The starting design was a nanobody against human proteasome assembly chaperone 4, modelled across a strand of the target and a neighbouring helix.

Target sequence: MEGLVVAAGGDVSLHNFSARLWEQLVHFHVMRLTDSLFLWVGATPHLRNLAVAMCSRYDSIPVSTSLLGDTSDTTSTGLAQRLARKTNKQVFVSYNLQNTDSNFALLVENRIKEEMEAFPEKF

Starting nanobody: DVQLVESGGGLVQPGGSLRLSCVASGFEFKKAQMGWVRQAPGKGLEWVSDITLSGNPFYADSVKGRFAISRDNAKNTLYLQMNRLKPEDTAVYYCARHSYYYDSSSDDDDYIAGQGTQVTVSS

The two are predicted to dock like this:
């Protein structure tokens, strides 16, 4: 996989936090790389529902693709696309929560956006 | 040093109301998700309510519609308005902050809590 970024030092930043959204404790792990973000969201230590999105400087809608998981579950691709647009970065998202409710996914996304506003240097 | 100091507990009859306060220091209050947990006599901790950085509240089913969480970022203070209190609400109430961590095992706690304030609902 030639796209794998090796974090051998330099400007790699880690930002980890948790939040209770409804009855679910959700963990968030953010790795900031040069012009890229990797976001893991979940309650169990899996790497599933993995997607990537990136902005084109010519299109307002980021290009996204699913890398792992069920293609009918668009949570990771949708989240990656929206975060890529917001940050103007390549964004990887792995969404690892069993709750598939779209309203819950919106709460997760809003919590990420709150964190971005509070700690912009971590994204 | 992080400090969370709860107050406002007391003895109240069923159906009564109390307002809990929690004054925070030693961290950027406005950047933290805050919450309340409680411990009834002889029982474990029970989650009560959380409020996000932007003021979005969440409640356990047992208190939904009766309790209202709020925050005043200018005063570094978290509140819990408790209405229509029941004997089952008798507990020590703790103000809690979600902890930040990175992949270090030394900071895996999800909450940092104060010393608590006693609420007793009894006729």
């Amino acid at each position: 996989m030639e796209g794998l970024v090796v974090a051998a030092g330099g400007d790699v930043s880690l930002h980890n936090f948790s939040a209770r959204l409804w009855e679910q404790l959700v963990h968030f792990h953010v790795m900031r790389l040069t012009d890229s973000l990797f976001l893991w969201v979940g309650a169990t230590p899996h790497l599933r529902n993995l997607a990537v999105a990136m902005c084109s400087r010519y299109d307002s809608i980021p290009v996204s693709t699913s890398l792992l998981g069920d293609t009918s579950d668009t949570t990771s691709t949708g989240l990656a696309q929206r975060l890529a647009r917001k940050t103007n970065k390549q964004v990887f998202v792995s969404y690892n929560l069993q709750n598939t409710d779209s309203n819950f996914a919106l709460l997760v996304e809003n919590r990420i956006k709150e964190e971005m506003e509070a700690f912009p240097e971590k994204f | 040093d992080v400090q969370l100091v709860e107050s406002g507990g007391g003895l109240v009859q069923p159906g009564g109301s109390l307002r809990l306060s929690c004054v925070a220091s030693g961290f950027e209050f406005k950047k933290a998700q805050m919450g309340w947990v409680r411990q009834a006599p002889g029982k474990g901790l029970e989650w009560v309510s959380d409020i996000t950085l932007s003021g979005n509240p969440f409640y356990a089913d047992s208190v939904k519609g009766r309790f209202a969480i709020s925050r005043d970022n200018a005063k570094n203070t978290l509140y819990l308005q408790m209405n229509r209190l029941k004997p089952e609400d008798t507990a020590v109430y703790y103000c809690a902050r979600h902890s930040y961590y990175y992949d270090s095992s030394s900071d895996d706690d999800d909450y940092i809590a104060g010393q608590g304030t006693q609420v007793t609902v009894s006729s």

Numbering runs sequentially along each chain and follows no antibody scheme. The nanobody's CDR3 residues H98, Y100, Y101 and Y102 lay along target strand H15–R20, while its K31 and T52–S54 met the helix around target E114 and A118. Binder Q33 bridged strand and helix, and binder W47, D50 and F58 gathered around target R20–E23.

All structures and binding outcomes here came from computation, and none was measured.

## Mutant 1: H98Y

Binder H98 rested against target S18, A19 and R20 and hydrogen-bonded to the S18 backbone. Replacing it with tyrosine was predicted to be harmful, and the starting design stayed. The mutant had no reliable placement on the target, so the reason is a guess: the longer ring may not have fitted so close to the strand.

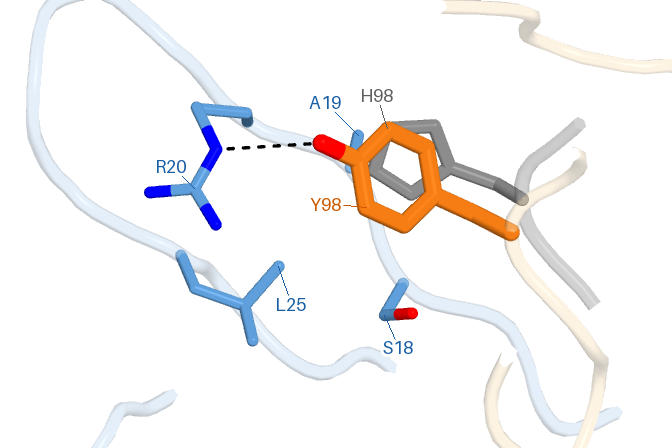
H98Y beside target S18, A19, R20 and L25, with the old side chain gray, the new one orange and target residues blue. Here and below, any dashes link polar atoms that lie close in one sampled model; the discussion ignores those that don't recur across predictions.

## Mutant 2: Y102T + D108G

In CDR3, Y102 touched target N16, while D108 had no lasting contact. The pair was predicted to be slightly helpful and became the best design so far. Neither T102 nor G108 held a steady contact, so the interface did not explain the gain, and neither substitution can be credited alone.

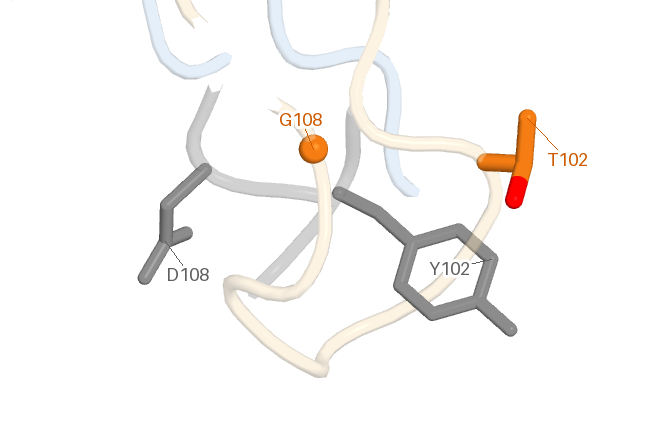
Y102T + D108G, with the old binder laid onto the new pose and no target residue near enough to draw.

## Mutant 3: Y100E + D110Y

Binder Y100 sat among target H15, F17 and F119 and hydrogen-bonded to E115, while binder D110 touched target L25. Together these substitutions were predicted to be very harmful and were dropped. No dependable pose emerged. Glutamate probably suited the Y100 site poorly, since it removed a ring from an aromatic cluster and put negative charge near E115, though D110Y may have contributed.

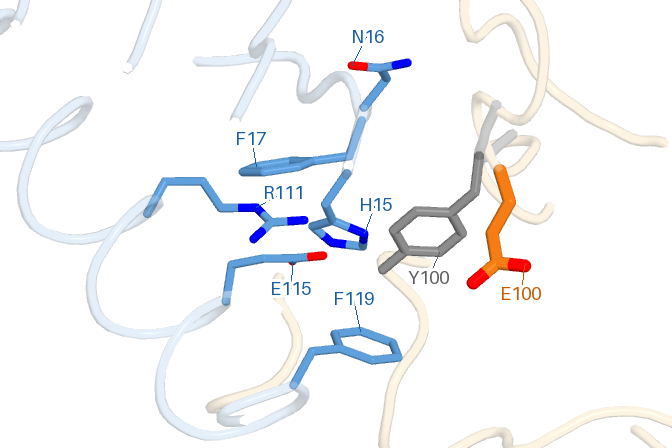
Y100E among target H15, N16, F17, R111, E115 and F119.

## Mutant 4: D110E

Binder D110, still against target L25, was lengthened by one methylene with its charge intact. This was predicted to be helpful, and it joined Y102T + D108G in the best design so far. E110 touched the same L25. The longer chain may have met the leucine more comfortably while holding its carboxylate farther away, but no new partner accounted for the gain.

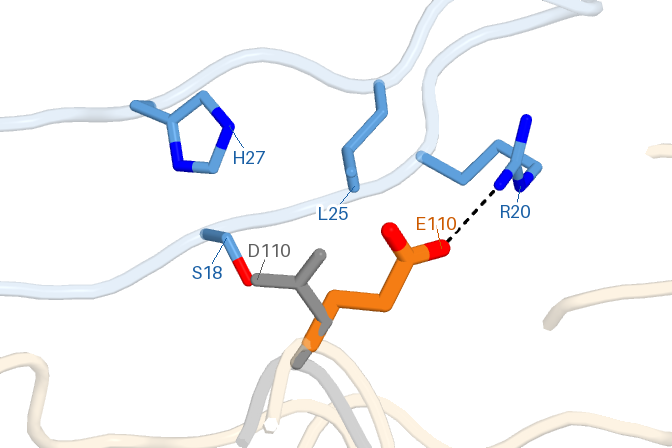
D110E near target S18, R20, L25 and H27.

## Mutant 5: F58V + Y100F

Binder F58 covered a hydrophobic patch of target L21, W22 and L107. Binder Y100 lay against H15, F17, E115 and F119, hydrogen-bonding to E115. The combination came out as very harmful in the prediction and was not kept. Without a trustworthy pose, two explanations remained plausible: valine was too short to cover the patch, or phenylalanine lacked the hydroxyl needed for E115.

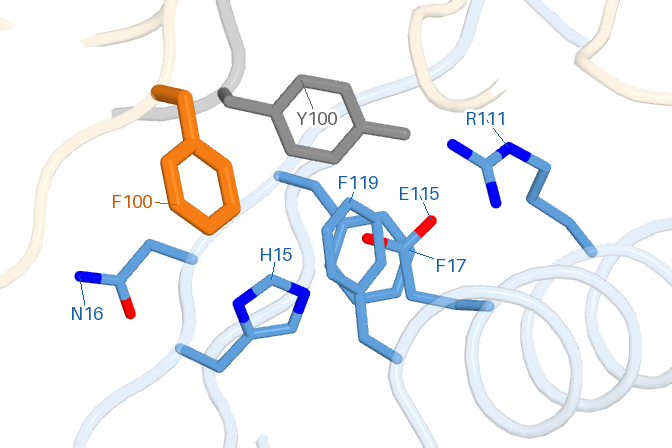
Y100F with target H15, N16, F17, R111, E115 and F119.

## Mutant 6: F58Y + E110Y

This mutant added a hydroxyl to binder F58, over target L21, W22 and L107, and put a ring in place of binder E110, beside L25. It was predicted to be harmful and was set aside.

Y58 kept L21 and W22 but lost L107, and Y110 traded L25 for a hydrogen bond to target R20. Other CDR3 residues picked up contacts, but binder W47 lost W22 and binder H98 lost part of its hold on the strand. A polar hydroxyl may have unsettled the hydrophobic patch, although losing the glutamate could also have mattered.

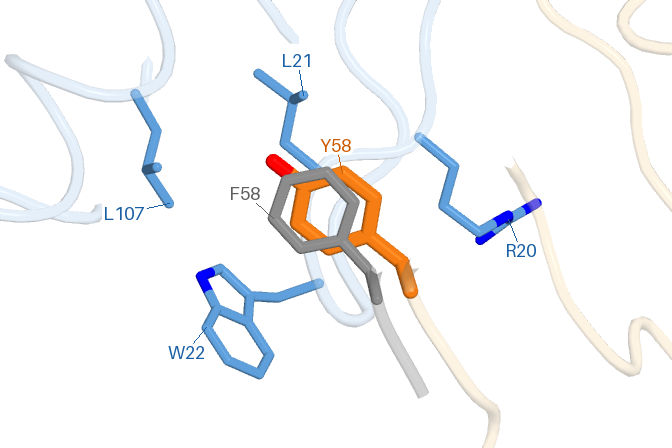
F58Y beside target R20, L21, W22 and L107.

## Mutant 7: K31F

K31, in CDR1, lay against target A118 and F119 and hydrogen-bonded to the A118 backbone. Phenylalanine here was predicted to be very harmful, so lysine stayed. The mutant could not be placed with confidence. Lysine likely suited this helix end because it offers both a flexible hydrocarbon stem and an amine for an exposed carbonyl, whereas a phenyl ring cannot donate that bond.

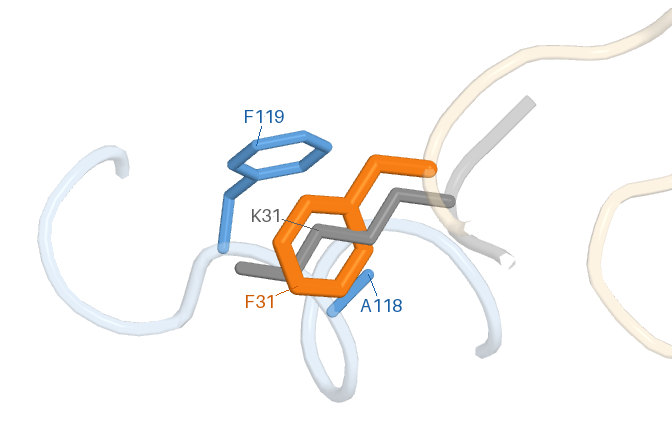
K31F next to target A118 and F119.

## Mutant 8: Y100W

Binder Y100, nestled among target H15, F17 and F119 and bonded to E115, received a larger ring. The predicted effect was harmful, and tyrosine was retained. W100 touched only F119. Binder Y101 gained target H27 and H29, but W47 and H98 gave up contacts. Being aromatic was apparently not enough, and tyrosine's size and hydroxyl probably fitted this site better.

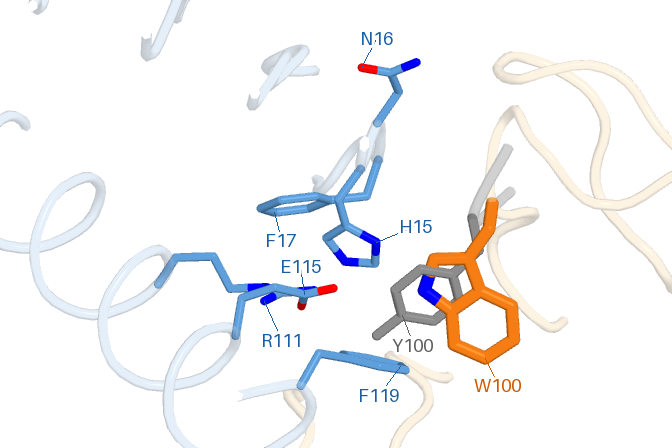
Y100W among target H15, N16, F17, R111, E115 and F119.

## Mutant 9: S54G + H98T

S54, in CDR2, touched target E114 and bonded to it through the binder backbone. Binder H98 lay on S18, A19 and R20, by now bonding to the R20 backbone. Shrinking both was predicted to be very helpful, and the mutant became the best design so far.

The pose shifted. G54 kept the backbone bond to E114, while binder T98 and Y100 formed backbone-to-backbone hydrogen bonds with target R20 and S18, respectively. Between them, S99 settled on A19. Y100 left F17, and in this design binder Y101 occupied the aromatic cluster. Binder Q33 lost A19, and N56 lost its bond to E114.

A small, β-branched threonine plausibly let CDR3 pair with the target like an added β-strand, which would also fit the poor result for bulky H98Y. S54G came with it, however, so the credit cannot be divided.

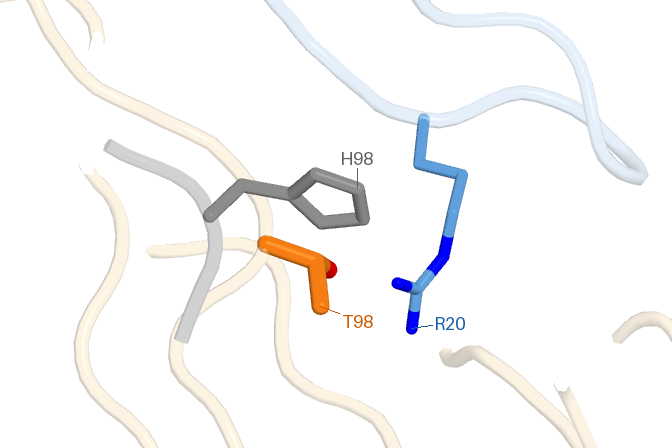
H98T beside target R20, with the old binder laid onto the new pose.

## Mutant 10: D50Y

In the new pose, binder D50 formed a salt bridge with target R20. Tyrosine in its place was predicted to be very harmful and was discarded. No convincing complex formed in the model. The substitution removed the arginine's charge partner and probably crowded the middle of the interface too.

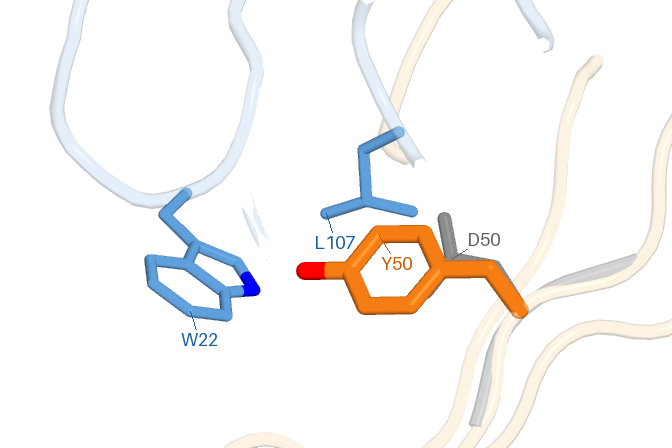
D50Y with target W22 and L107, the old binder superimposed on the new pose.

## Mutant 11: Q33F

Binder Q33 hydrogen-bonded to the target's R20 backbone and to R111, linking strand and helix. Swapping it for phenylalanine was predicted to be very harmful, so glutamine remained. The pose was too uncertain to read, but a bulky nonpolar ring could make neither bond and likely left those polar groups unsatisfied.

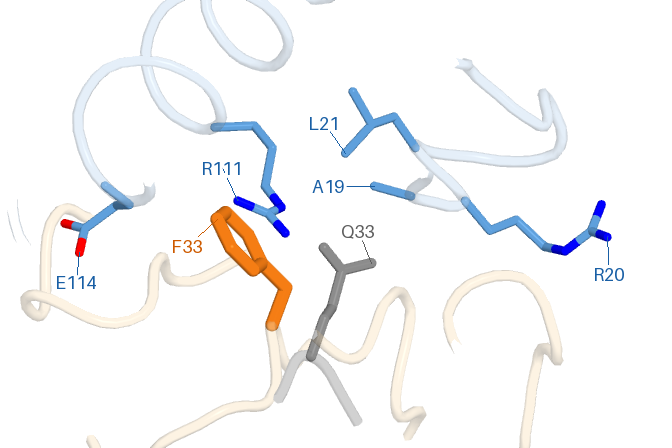
Q33F among target A19, R20, L21, R111 and E114.

## Mutant 12: G54S + F58Y

Binder G54, whose backbone bonded to target E114, reverted to serine. Binder F58, against R20, L21, W22 and L107, became tyrosine. The pair was predicted to be harmful and was not carried forward.

S54 added a side-chain bond to E114, and binder N56 regained its own, but L53 lost its packing on R111 and E114. Y58 kept only W22 and L107. Extra hydrogen bonds therefore did not guarantee a better design. Both mutants containing F58Y lost part of the hydrophobic patch, which casts suspicion on the hydroxyl, though it was never tested alone.

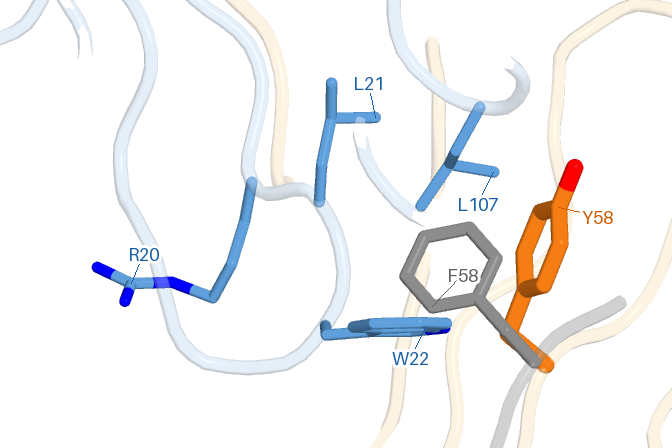
F58Y with target R20, L21, W22 and L107.

## Mutant 13: T102Y

Binder T102, now paired backbone to backbone with target N16, returned to its original tyrosine. This was predicted to be harmless, with essentially no change, and threonine stayed. Y102 kept the backbone bond, touched N16, F17 and H29 and hydrogen-bonded to H27, while binder L53 and Y100 lost some packing. The gains and losses may have cancelled, or the backbone bond may have been what mattered here.

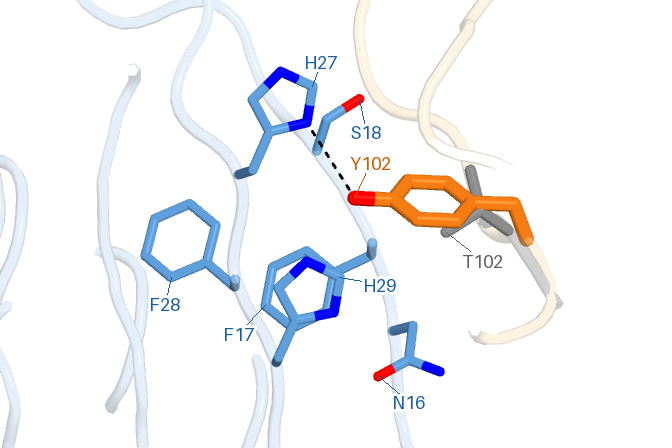
T102Y near target N16, F17, S18, H27, F28 and H29.

## Mutant 14: G54N

Binder G54 met target E114 only through its backbone. Asparagine was predicted to be harmless but no real improvement, so glycine was kept. N54 preserved that bond, leaned on E114 and hydrogen-bonded to target E117, while binder L53 lost R111. The position evidently had room for a small polar side chain, which suggests that glycine itself was not essential.

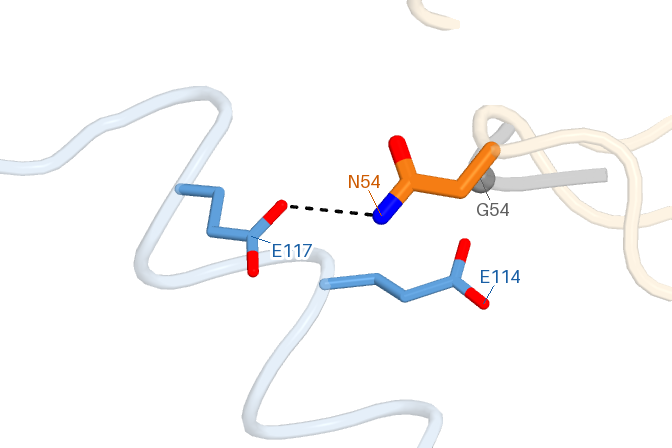
G54N beside target E114 and E117.

## Mutant 15: D50Q

This substitution turned binder D50, the salt-bridge partner of target R20, into a slightly longer neutral amide. The prediction was that it would be very harmful, and aspartate stayed. The model found no reliable pose. Since polar glutamine fared badly just as bulky tyrosine had, the negative charge was probably the key, perhaps together with aspartate's short reach.

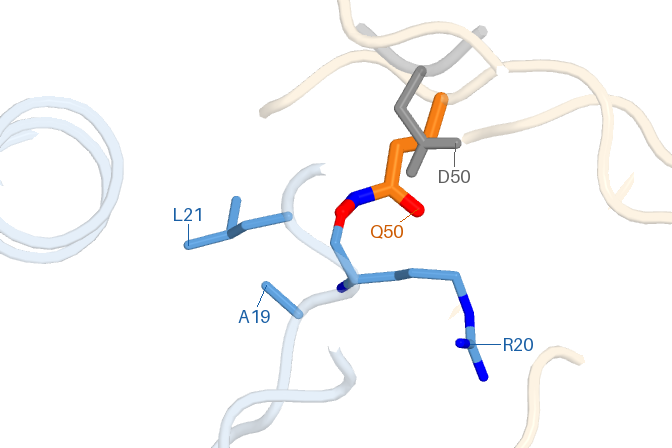
D50Q next to target A19, R20 and L21.

## Mutant 16: Y100L + T102L

Binder Y100 and T102 paired with the backbones of target S18 and N16, and Y100 also rested on S18 and L25. Two leucines were predicted to be harmful and were not adopted. Both backbone bonds survived and L102 added packing on N16, but L100 lost the tyrosine's packing, and binder L53 lost R111 and E114. As position 102 had accepted a larger residue, the missing ring at 100 is the likelier cause, though it was not isolated.

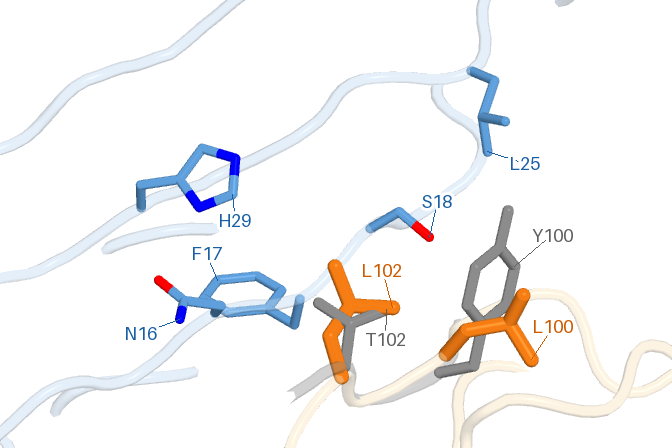
Y100L + T102L along target N16, F17, S18, L25 and H29.

## Mutant 17: D50W + T52H

Binder D50 held target R20, while binder T52 touched R111 and hydrogen-bonded to E114. Enlarging both was predicted to be very harmful, and neither substitution was kept. No credible pose resulted. Losing the salt bridge could have sufficed, as the other D50 mutants suggest, so this says little about T52H itself.

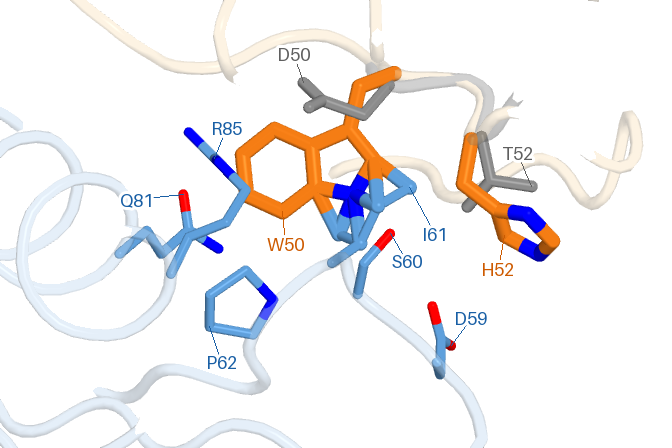
D50W + T52H with target D59, S60, I61, P62, Q81 and R85, the old binder laid onto the new pose.

## The final design and what the target wants

The overall best was mutant 9, carrying S54G + H98T + Y102T + D108G + D110E. Together these were predicted to be very helpful relative to the start, and the interface was modelled with confidence.

Final nanobody: DVQLVESGGGLVQPGGSLRLSCVASGFEFKKAQMGWVRQAPGKGLEWVSDITLGGNPFYADSVKGRFAISRDNAKNTLYLQMNRLKPEDTAVYYCARTSYYTDSSSDGDEYIAGQGTQVTVSS

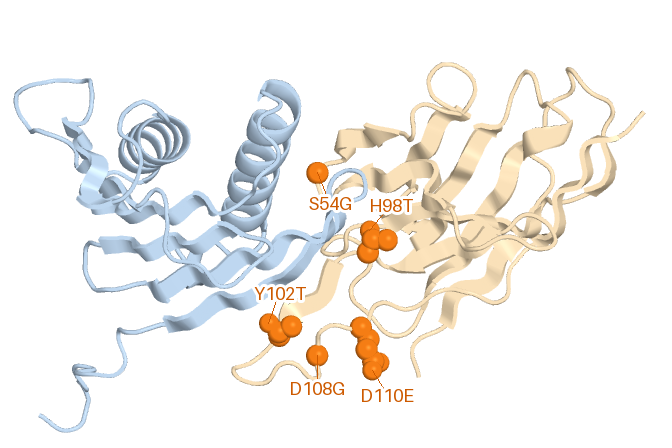
The whole final complex, with the target pale blue, the binder pale orange and side chains that differ from the start as orange spheres.

The predictions favor a CDR3 that pairs its backbone with the target strand, through binder positions 98, 100 and 102 opposite R20, S18 and N16. That arrangement came with a compact threonine at 98, a tyrosine at 100 against target L25, and another at 101 among H15, F17, E115 and F119.

Around that pairing, they favor aspartate at binder position 50 for target R20, glutamine at 33 to link strand and helix, and lysine at 31 for the helix end. Phenylalanine at 58 appears to suit the L21, W22 and L107 patch, with binder W47 alongside and residues 52–54 holding target E114. Binder positions 54 and 102 allow some variety. Glutamate was favored over aspartate at 110, although it had no steady contact in the final pose.

The predictions argue against removing the charge at 50, putting nonpolar rings at 31 or 33, enlarging 98, or replacing the tyrosine at 100. Added contacts at the edges brought no predicted benefit when existing packing was lost along the way.